Target, a GYD domain-containing protein from a Rhodospirillaceae bacterium: MPLFMTEAKFTEETLGLMTTRPSDRPDAVAKVIEAHGGKLQNFYWVFGDTDVVFTYEARNNETALAILMALSNGDAVAFHKTRVLISNKEAMAAMRRAGRVKTGYTWPRREWEGWIDEGGEG

Starting antibody Fv: VH: QVQLVQSGAEVKKPGSSVKVSCKASGGSLYFHYVSWVRQAPGQGLEWMGGIFAFLGADNYAQKFQGRVTITADESTSTAYMELSSLRSEDTAVYYCARTSSSVGGFMPIWGQGTMVTVSS VL: DIQMTQSPSTLSASVGDRVTITCRASRDISDKLAWYQQKPGKAPKLLIYLASNLHSGVPSRFSGSGSGTEFTLTISSLQPDDFATYYCQQKSPGFIFTFGGGTKVEIK

The predicted pose of the binder on its target:
């Protein structure tokens, strides 16, 4: 199942309200994700330009988008950004595929120039 | 589009309580702040408080602390405002309103209002 | 505890007049101000948000300006449909709101 990572910034109204009534954000976010057949994996508060980061599984891009629309279609979130996460195993499979496919592309270089002087194929 | 439909007019005696409902149709209230605003006859608008169910949080204007309880039922998309220890000066129209981040966190969507009359 | 002071409380005008309503905040609220129109027996209707942004479906004769502590609502050419009461509203972090006292715009 594809894995996604979302960072989100809460509105100042939302943060202000949370200081008077603390709330369990992982539980609330997990309920939304699970309603779409996904699964929350990790949730953290962060310093910086966003307030929280969380990772979750979703069946596909359409499901992940529906989750994000549900979470951002309200008053709590000022902005968010999302990445699809690619496992190292998946990345290695892609590397092997890229190595097998012949495209006809040839890196520009000088043939027979000093191997040491050029650093060659770097 | 989301519409807010409130419960009907009420006549109450001093010292009693009233509970006004606000039901959303065409959408959910869960991800939005729902505000309660009242207006006495011939007077201006007065914010009372509200609830944000996604945050599990309610808040109140200082004037109403201790007399107002605002709740929400996620399963029915309904918010409630209960005002206790009613007095004649609580005679007013009570509105619910939903905020929206698309208009800077202000109130684009209002219920039709509920008249509450407090008389002996 | 921000106070909002509207002026005037009542304004008499004719169709075609330029109307200006003022709202003052007791302290700096940046652009965190909205304007509402209310007709008798009806819920308020959002006109302007964040001081100057026209809400969808609101006629272009309405405009808002200001920041900090002083704000204005302007109707460039008053129409019969514009005779109503107008309220400003500030918002503060934590979903805290205050309305102004209102300005009733009446036919002259």
């Amino acid at each position: 199942m594809p894995l996604f990572m979302t960072e989100a910034k809460f509105t100042e109204e939302t943060l202000g309200l949370m200081t008077t009534r603390p709330s369990d954000r992982p539980d609330a976010v997990a309920k939304v994700i699970e309603a779409h057949g996904g699964k929350l994996q990790n949730f953290y508060w962060v310093f910086g330009d966003t307030d929280v980061v969380f990772t979750y599984e979703a069946r596909n891009n359409e499901t992940a988008l529906a989750i994000l629309m549900a979470l951002s279609n309200g008053d709590a979130v000022a902005f968010h950004k999302t990445r699809v996460l690619i496992s190292n195993k998946e990345a290695m499979a892609a590397m092997r595929r890229a190595g097998r496919v012949k495209t006809g592309y040839t890196w520009p270089r000088r043939e027979w120039e000093g191997w040491i002087d050029e650093g060659g194929e770097g | 589009q989301v519409q807010l439909v409130q419960s009907g007019a009420e006549v109450k005696k001093p010292g009693s309580s009233v509970k006004v409902s606000c039901k959303a149709s065409g959408g959910s209230l869960y991800f939005h702040y729902v505000s309660w605003v009242r207006q006495a006859p011939g007077q201006g608008l007065e914010w009372m408080g509200g609830i944000f169910a996604f945050l599990g949080a309610d808040n109140y204007a200082q004037k109403f602390q201790g007399r107002v309880t605002i709740t929400a039922d996620e399963s029915t998309s309904t918010a409630y405002m209960e005002l206790s220890s009613l007095r004649s000066e609580d005679t007013a129209v009570y509105y619910c309103a939903r905020t929206s981040s698309s208009v800077g966190g202000f109130m684009p969507i209002w219920g039709q209002g509920t008249m509450v009359t407090v008389s002996s | 505890d921000i106070q909002m002071t509207q002026s005037p409380s009542t304004l008499s005008a004719s169709v075609g007049d330029r109307v200006t309503i003022t709202c003052r905040a007791s302290r700096d609220i940046s652009d965190k101000l909205a304007w509402y129109q209310q007709k008798p027996g009806k819920a308020p209707k959002l006109l302007i948000y964040l001081a100057s942004n026209l809400h969808s479906g609101v006629p272009s004769r309405f405009s808002g300006s200001g920041s900090g502590t002083e704000f204005t609502l302007t109707i460039s050419s008053l129409q019969p449909d514009d005779f109503a009461t107008y309220y400003c509203q500030q918002k503060s972090p934590g979903f805290i709101f205050t309305f102004g006292g209102g300005t009733k715009v009446e036919i002259k």

The site combines helix and loop residues from three stretches of the target: Thr11 to Met18, Arg21 to Val32, and Ala70 to Ala76. Antibody residues are marked HC (heavy chain) or LC (light chain) and numbered sequentially along each chain; unmarked residues are the target's. All structures and binding outcomes here are computed predictions, not assay results. Each design is built from, and compared with, the best so far, called the reference.

## Design 1

HC Ser100 grazes Asp75, and LC Lys91 forms a salt bridge with Glu13. What happens with asparagine in place of HC Ser100 and leucine in place of LC Lys91?

Result: Predicted binding is about the same, and the reference stays. The leucine rests against Glu13 without pairing charges, while LC Lys32 gains a salt bridge to Glu12, which may offset the loss.

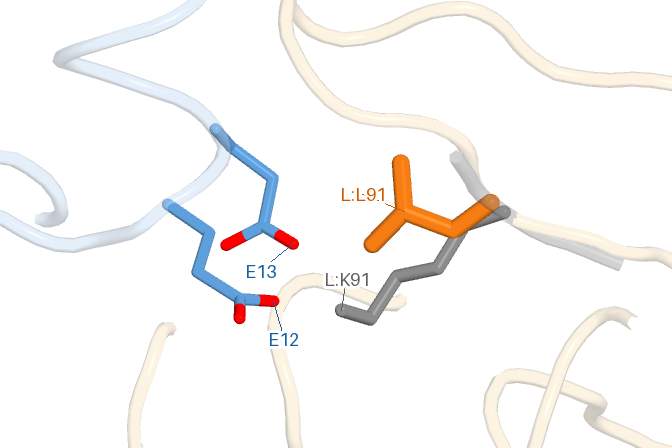
Leucine in place of LC Lys91 near Glu12 and Glu13, with the old side chain gray, the new orange and target residues blue. The close-ups each come from a single predicted structure, whose polar contacts are dashed; the discussion ignores those that don't recur across predictions.

## Design 2

HC Ala57 touches Leu17 and Arg21. How does leucine in its place fare, together with asparagine in place of HC Ser100, beside Asp75?

Result: The design ranks better and becomes the reference. The leucine additionally reaches Met18 and Ser23, while the asparagine only brushes Asp75. Broader hydrophobic contact is the likely reason, though the leucine is not tested alone.

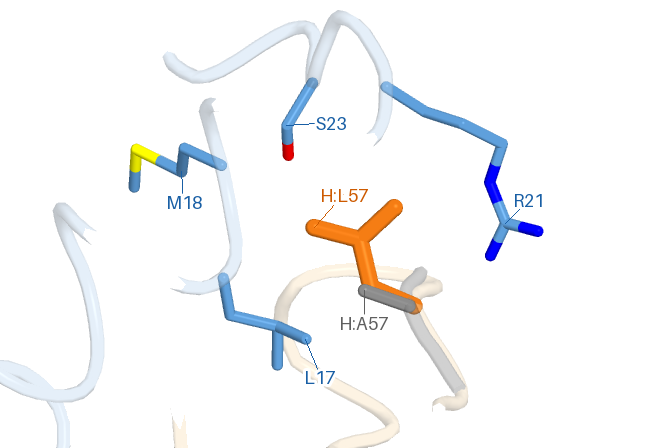
Leucine in place of HC Ala57, with Leu17, Met18, Arg21 and Ser23.

## Design 3

HC Phe52 lies against Asp75 and Ala76; HC Leu55 touches Thr14 and hydrogen-bonds to Ser23 through its backbone. What follows from tyrosine in place of HC Phe52 and isoleucine in place of HC Leu55?

Result: Predicted binding is weaker, so neither is kept. The tyrosine hydrogen-bonds to the backbone of Asp75 and Ala76, and the isoleucine adds Met18 contact and a backbone bond to Arg25. These gains do not explain the decline; perhaps burying the hydroxyl costs more than its bonds repay.

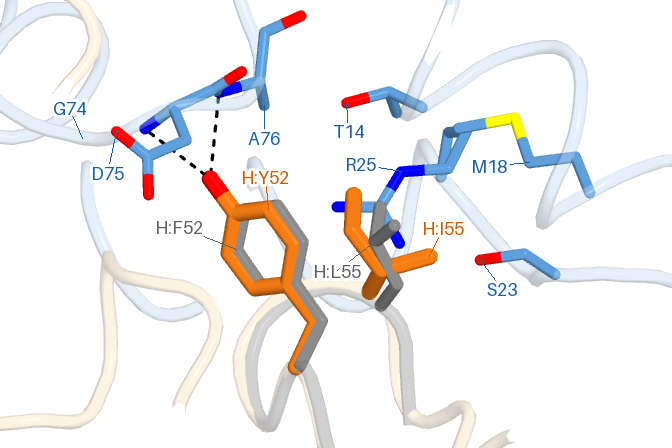
Tyrosine in place of HC Phe52 and isoleucine in place of HC Leu55, with Met18, Arg25, Asp75 and Ala76.

## Design 4

HC Thr99 hydrogen-bonds to Asp75, and LC Phe95 covers Glu13 and Leu17. What does valine in place of each do?

Result: The modelled interaction gets much weaker, and the reference stands. LC Val95 keeps its neighbors, but HC Val99 has no hydroxyl for Asp75, and hydrogen bonds from HC His32 to Asn73 and HC Tyr33 to Asp75 also disappear. A disrupted polar network probably contributes, as may the missing ring.

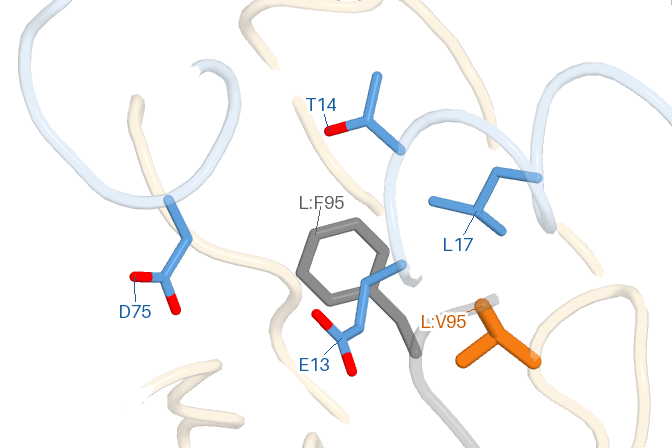
Valine in place of LC Phe95, with Glu13 and Leu17.

## Design 5

LC Gly94 shares a backbone-to-backbone hydrogen bond with Glu13. What is the effect of glutamate in its place?

Result: This design ranks far worse and is dropped. The bond vanishes, the glutamate meets Thr20, and HC Phe31 loses its contacts with Val32, Ala70 and Asp75 as it moves toward Asn73 and Ala76. Added bulk or a negative charge near Glu13 seems to shift the whole antibody.

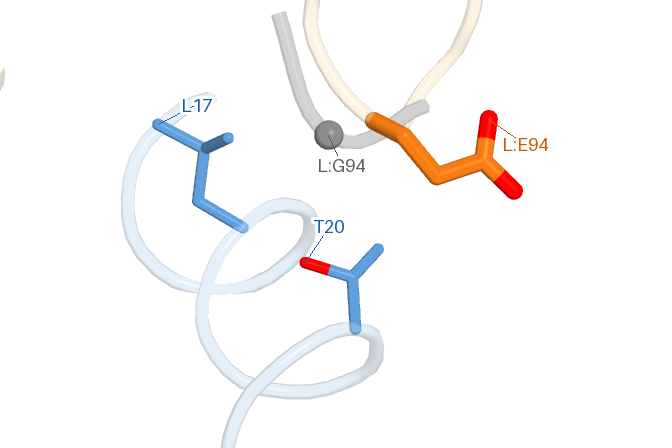
Glutamate in place of LC Gly94, with Leu17 and Thr20, the old binder overlaid on the new pose.

## Design 6

HC Gly105 makes no consistent contact with the target. What changes with leucine in its place?

Result: Predicted binding is stronger, giving a new reference. The leucine settles against Thr11, Glu13 and Asp75. It probably fills vacant space, outweighing the loss of the hydrogen bond from HC His32 to Asn73. Even polar residues offer carbon surface for a nonpolar side chain to cover.

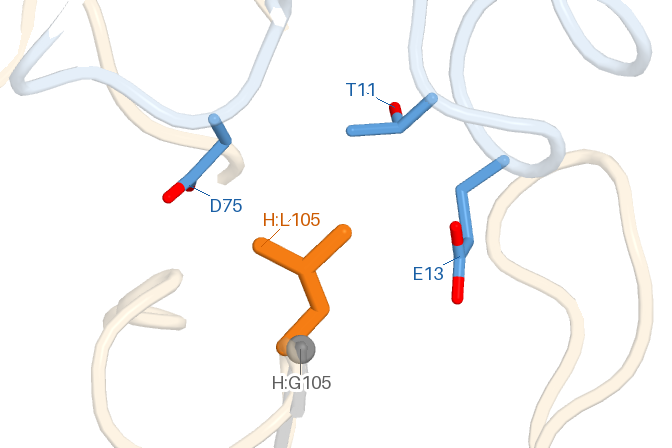
Leucine in place of HC Gly105, with Thr11, Glu13 and Asp75.

## Design 7

HC Asn59 leans on Leu17, and LC Gly94 bonds to the Glu13 backbone. How do serine in place of HC Asn59 and aspartate in place of LC Gly94 compare?

Result: The pair ranks far worse and is discarded. The serine scarcely reaches Leu17, the aspartate sits against Gly16, and LC Pro93 takes over the Glu13 bond. Together with Design 5, this suggests that LC position 94 tolerates acidic side chains poorly, although the serine may share responsibility.

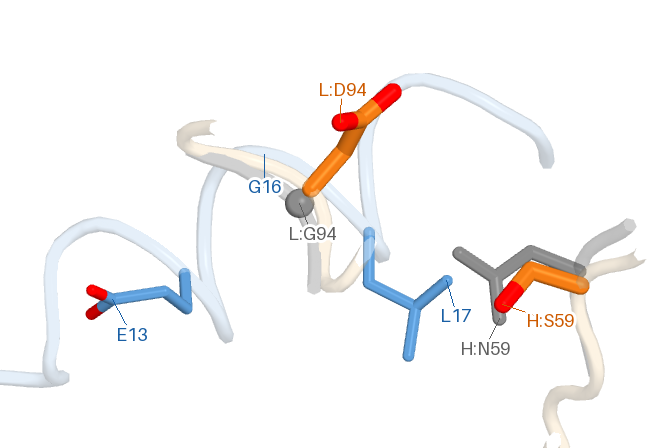
Aspartate in place of LC Gly94 and serine in place of HC Asn59, with Glu13, Gly16 and Leu17.

## Design 8

HC Leu55 contacts Thr14, Ser23 and Arg25, while HC Gly56 skims Arg21. What about isoleucine in place of HC Leu55 and arginine in place of HC Gly56?

Result: The modelled interaction gets stronger, and both substitutions enter the reference. The isoleucine again adds Met18 contact and a backbone bond to Arg25. The arginine lies against Ala28 and forms a salt bridge with Asp27, plausibly outweighing repulsion from nearby Lys31. HC Phe54 also reaches Val32. The same isoleucine appears in the lower-ranking Design 3, so its own contribution is unresolved.

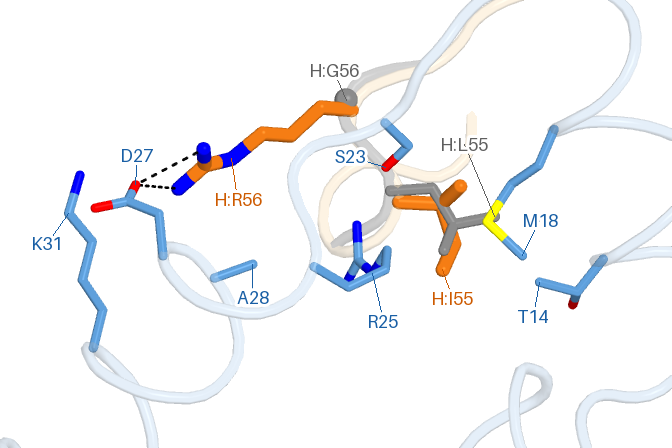
Isoleucine in place of HC Leu55 and arginine in place of HC Gly56, with Met18, Arg25, Asp27 and Lys31.

## Design 9

HC Tyr30 brushes Val32; HC Ser101 hydrogen-bonds to the Gly74 backbone and, through its own backbone, to Asp75. What comes of phenylalanine in place of HC Tyr30 and tryptophan in place of HC Ser101?

Result: Predicted binding is much weaker, leaving the reference unchanged. The phenylalanine stays peripheral, while the tryptophan keeps the Asp75 bond but loses the one to Gly74. HC His32 also leaves Gly74. A small hydroxyl probably suits this loop better than a bulky ring.

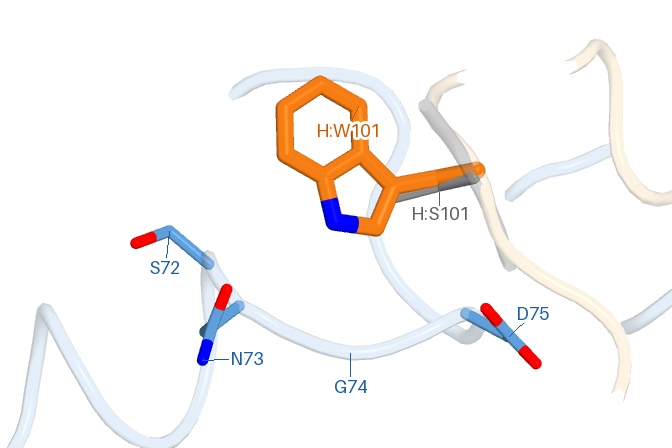
Tryptophan in place of HC Ser101, with Asn73, Gly74 and Asp75.

## Design 10

HC Ile55 touches Thr14 and Met18, with backbone bonds to Ser23 and Arg25; LC Ser92 grazes Glu13. What happens with glycine in place of HC Ile55 and arginine in place of LC Ser92?

Result: The design ranks far worse and is set aside. Neither new residue makes much contact, and HC Arg56 loses its salt bridge to Asp27. Glycine removes hydrophobic surface and adds flexibility, which may loosen this entire loop.

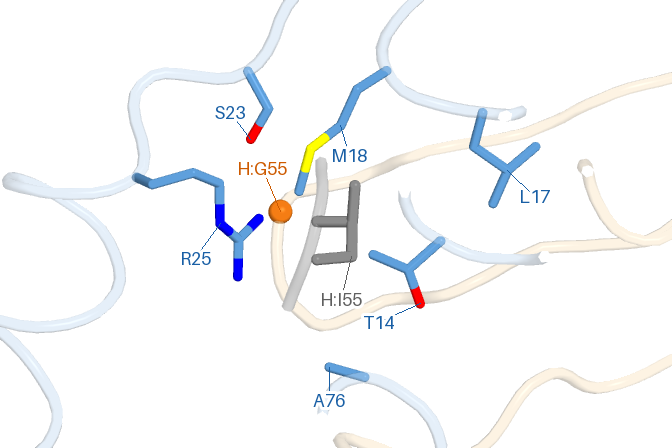
Glycine in place of HC Ile55, with Thr14, Met18, Ser23 and Arg25.

## Design 11

HC His32 touches Gly74 and hydrogen-bonds to Asp75; HC Arg56 pairs with Asp27 and touches Ala28. How do leucine in place of HC His32 and histidine in place of HC Arg56 fare?

Result: The modelled interaction gets much weaker, so the reference holds. The leucine still meets Gly74 and Asp75 but lacks the hydrogen bond. The shorter, mostly neutral histidine only skims Arg21 and Lys31. Either lost aspartate interaction could account for the decline.

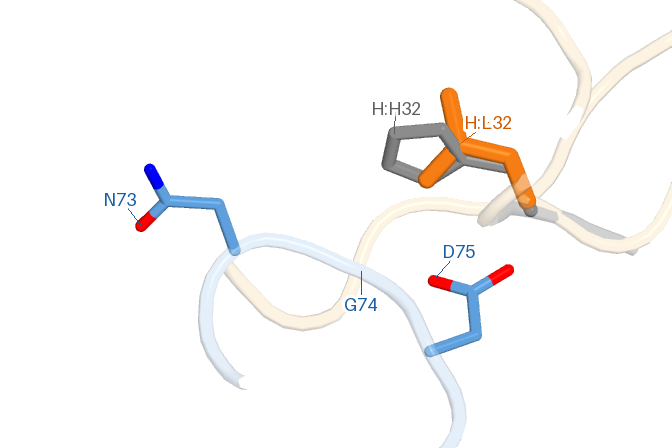
Leucine in place of HC His32, with Asn73, Gly74 and Asp75.

## Design 12

HC Phe54 nestles among Ala28, Val32, Leu71 and Ala76 and bonds to Arg25; HC Asp58 holds Arg21 by a salt bridge and a backbone bond. What follows from alanine in place of HC Phe54 and glutamate in place of HC Asp58?

Result: Predicted binding is far weaker, and neither carries forward. The alanine retains only a faint Arg25 contact, while the glutamate keeps the salt bridge without the backbone bond. Vacating the hydrophobic patch is the likelier cause, though the two are not separated.

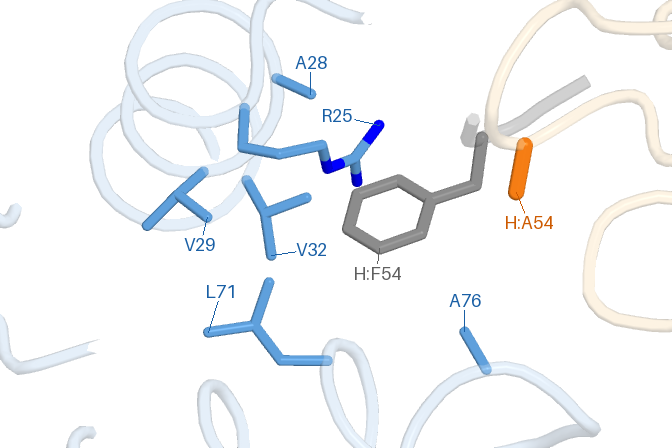
Alanine in place of HC Phe54, with Ala28, Val32, Leu71 and Ala76.

## Design 13

HC Asp58 pairs with Arg21, and LC Phe95 rests on Glu13 and Leu17. What do serine in place of HC Asp58 and histidine in place of LC Phe95 do?

Result: Together they rank far worse, and the reference remains. The serine gives up the bonds to Arg21, and the more polar histidine keeps Glu13 but loses Leu17. Lost charge pairing and reduced hydrophobic contact may both matter.

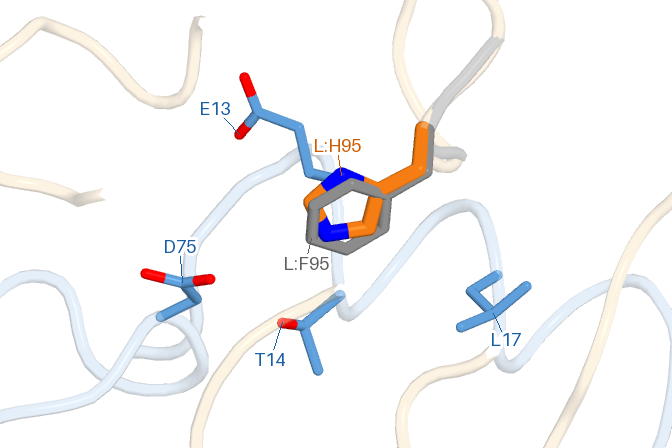
Histidine in place of LC Phe95, with Glu13 and Leu17.

## Design 14

HC Ser101 bonds to Gly74 and Asp75, while HC Leu105 touches Thr11, Glu13 and Asp75. What is the effect of glycine in place of HC Ser101 and methionine in place of HC Leu105?

Result: The modelled interaction gets far weaker, and both are dropped. The methionine keeps the leucine's partners, but the glycine loses the Gly74 bond, and LC Lys91 sits less snugly against Glu13. As in Design 9, the missing serine hydroxyl is a plausible but unisolated cause.

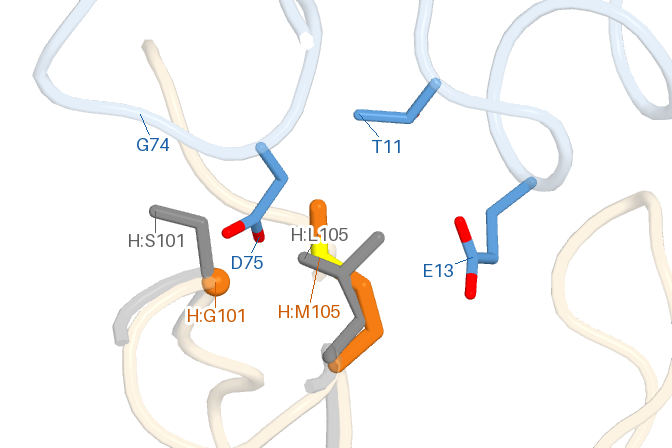
Glycine in place of HC Ser101 and methionine in place of HC Leu105, with Thr11, Glu13, Gly74 and Asp75.

## What the predictions favor

Design 8 is the best overall, ranking far better than the start with a confidently predicted interface. Its new residues are HC Ile55, HC Arg56, HC Leu57, HC Asn100 and HC Leu105.

Final sequence: VH: QVQLVQSGAEVKKPGSSVKVSCKASGGSLYFHYVSWVRQAPGQGLEWMGGIFAFIRLDNYAQKFQGRVTITADESTSTAYMELSSLRSEDTAVYYCARTNSSVGLFMPIWGQGTMVTVSS VL: DIQMTQSPSTLSASVGDRVTITCRASRDISDKLAWYQQKPGKAPKLLIYLASNLHSGVPSRFSGSGSGTEFTLTISSLQPDDFATYYCQQKSPGFIFTFGGGTKVEIK

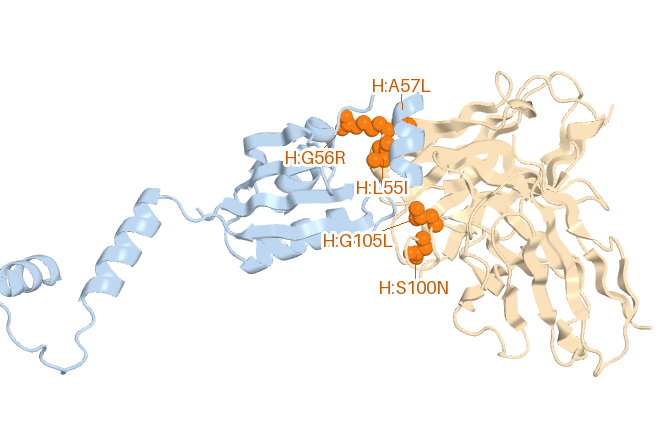
The final complex, target pale blue and binder pale orange, with side chains that differ from the start as orange spheres.

The predictions favor substantial nonpolar side chains on the target's hydrophobic surfaces: HC Phe31 and HC Phe54 around Val32, and HC Phe52, HC Ile55, HC Leu57 and LC Phe95 around Leu17 and Met18. HC Leu105, beside Thr11, Glu13 and Asp75, is the only gain traced to a single substitution.

They also favor hydrogen-bonding side chains facing Gly74 and Asp75, supplied by HC His32, HC Thr99 and HC Ser101, and complementary charges, with HC Arg56 opposite Asp27 and HC Asp58 opposite Arg21. The charge of LC Lys91 appears replaceable.

They argue against acidic residues in place of LC Gly94. On the less direct evidence of paired substitutions, they also disfavor shrinking HC Phe54, HC Ile55 or LC Phe95, adding a hydroxyl to HC Phe52, and stripping polar partners from Arg21, Asp27, Gly74 or Asp75.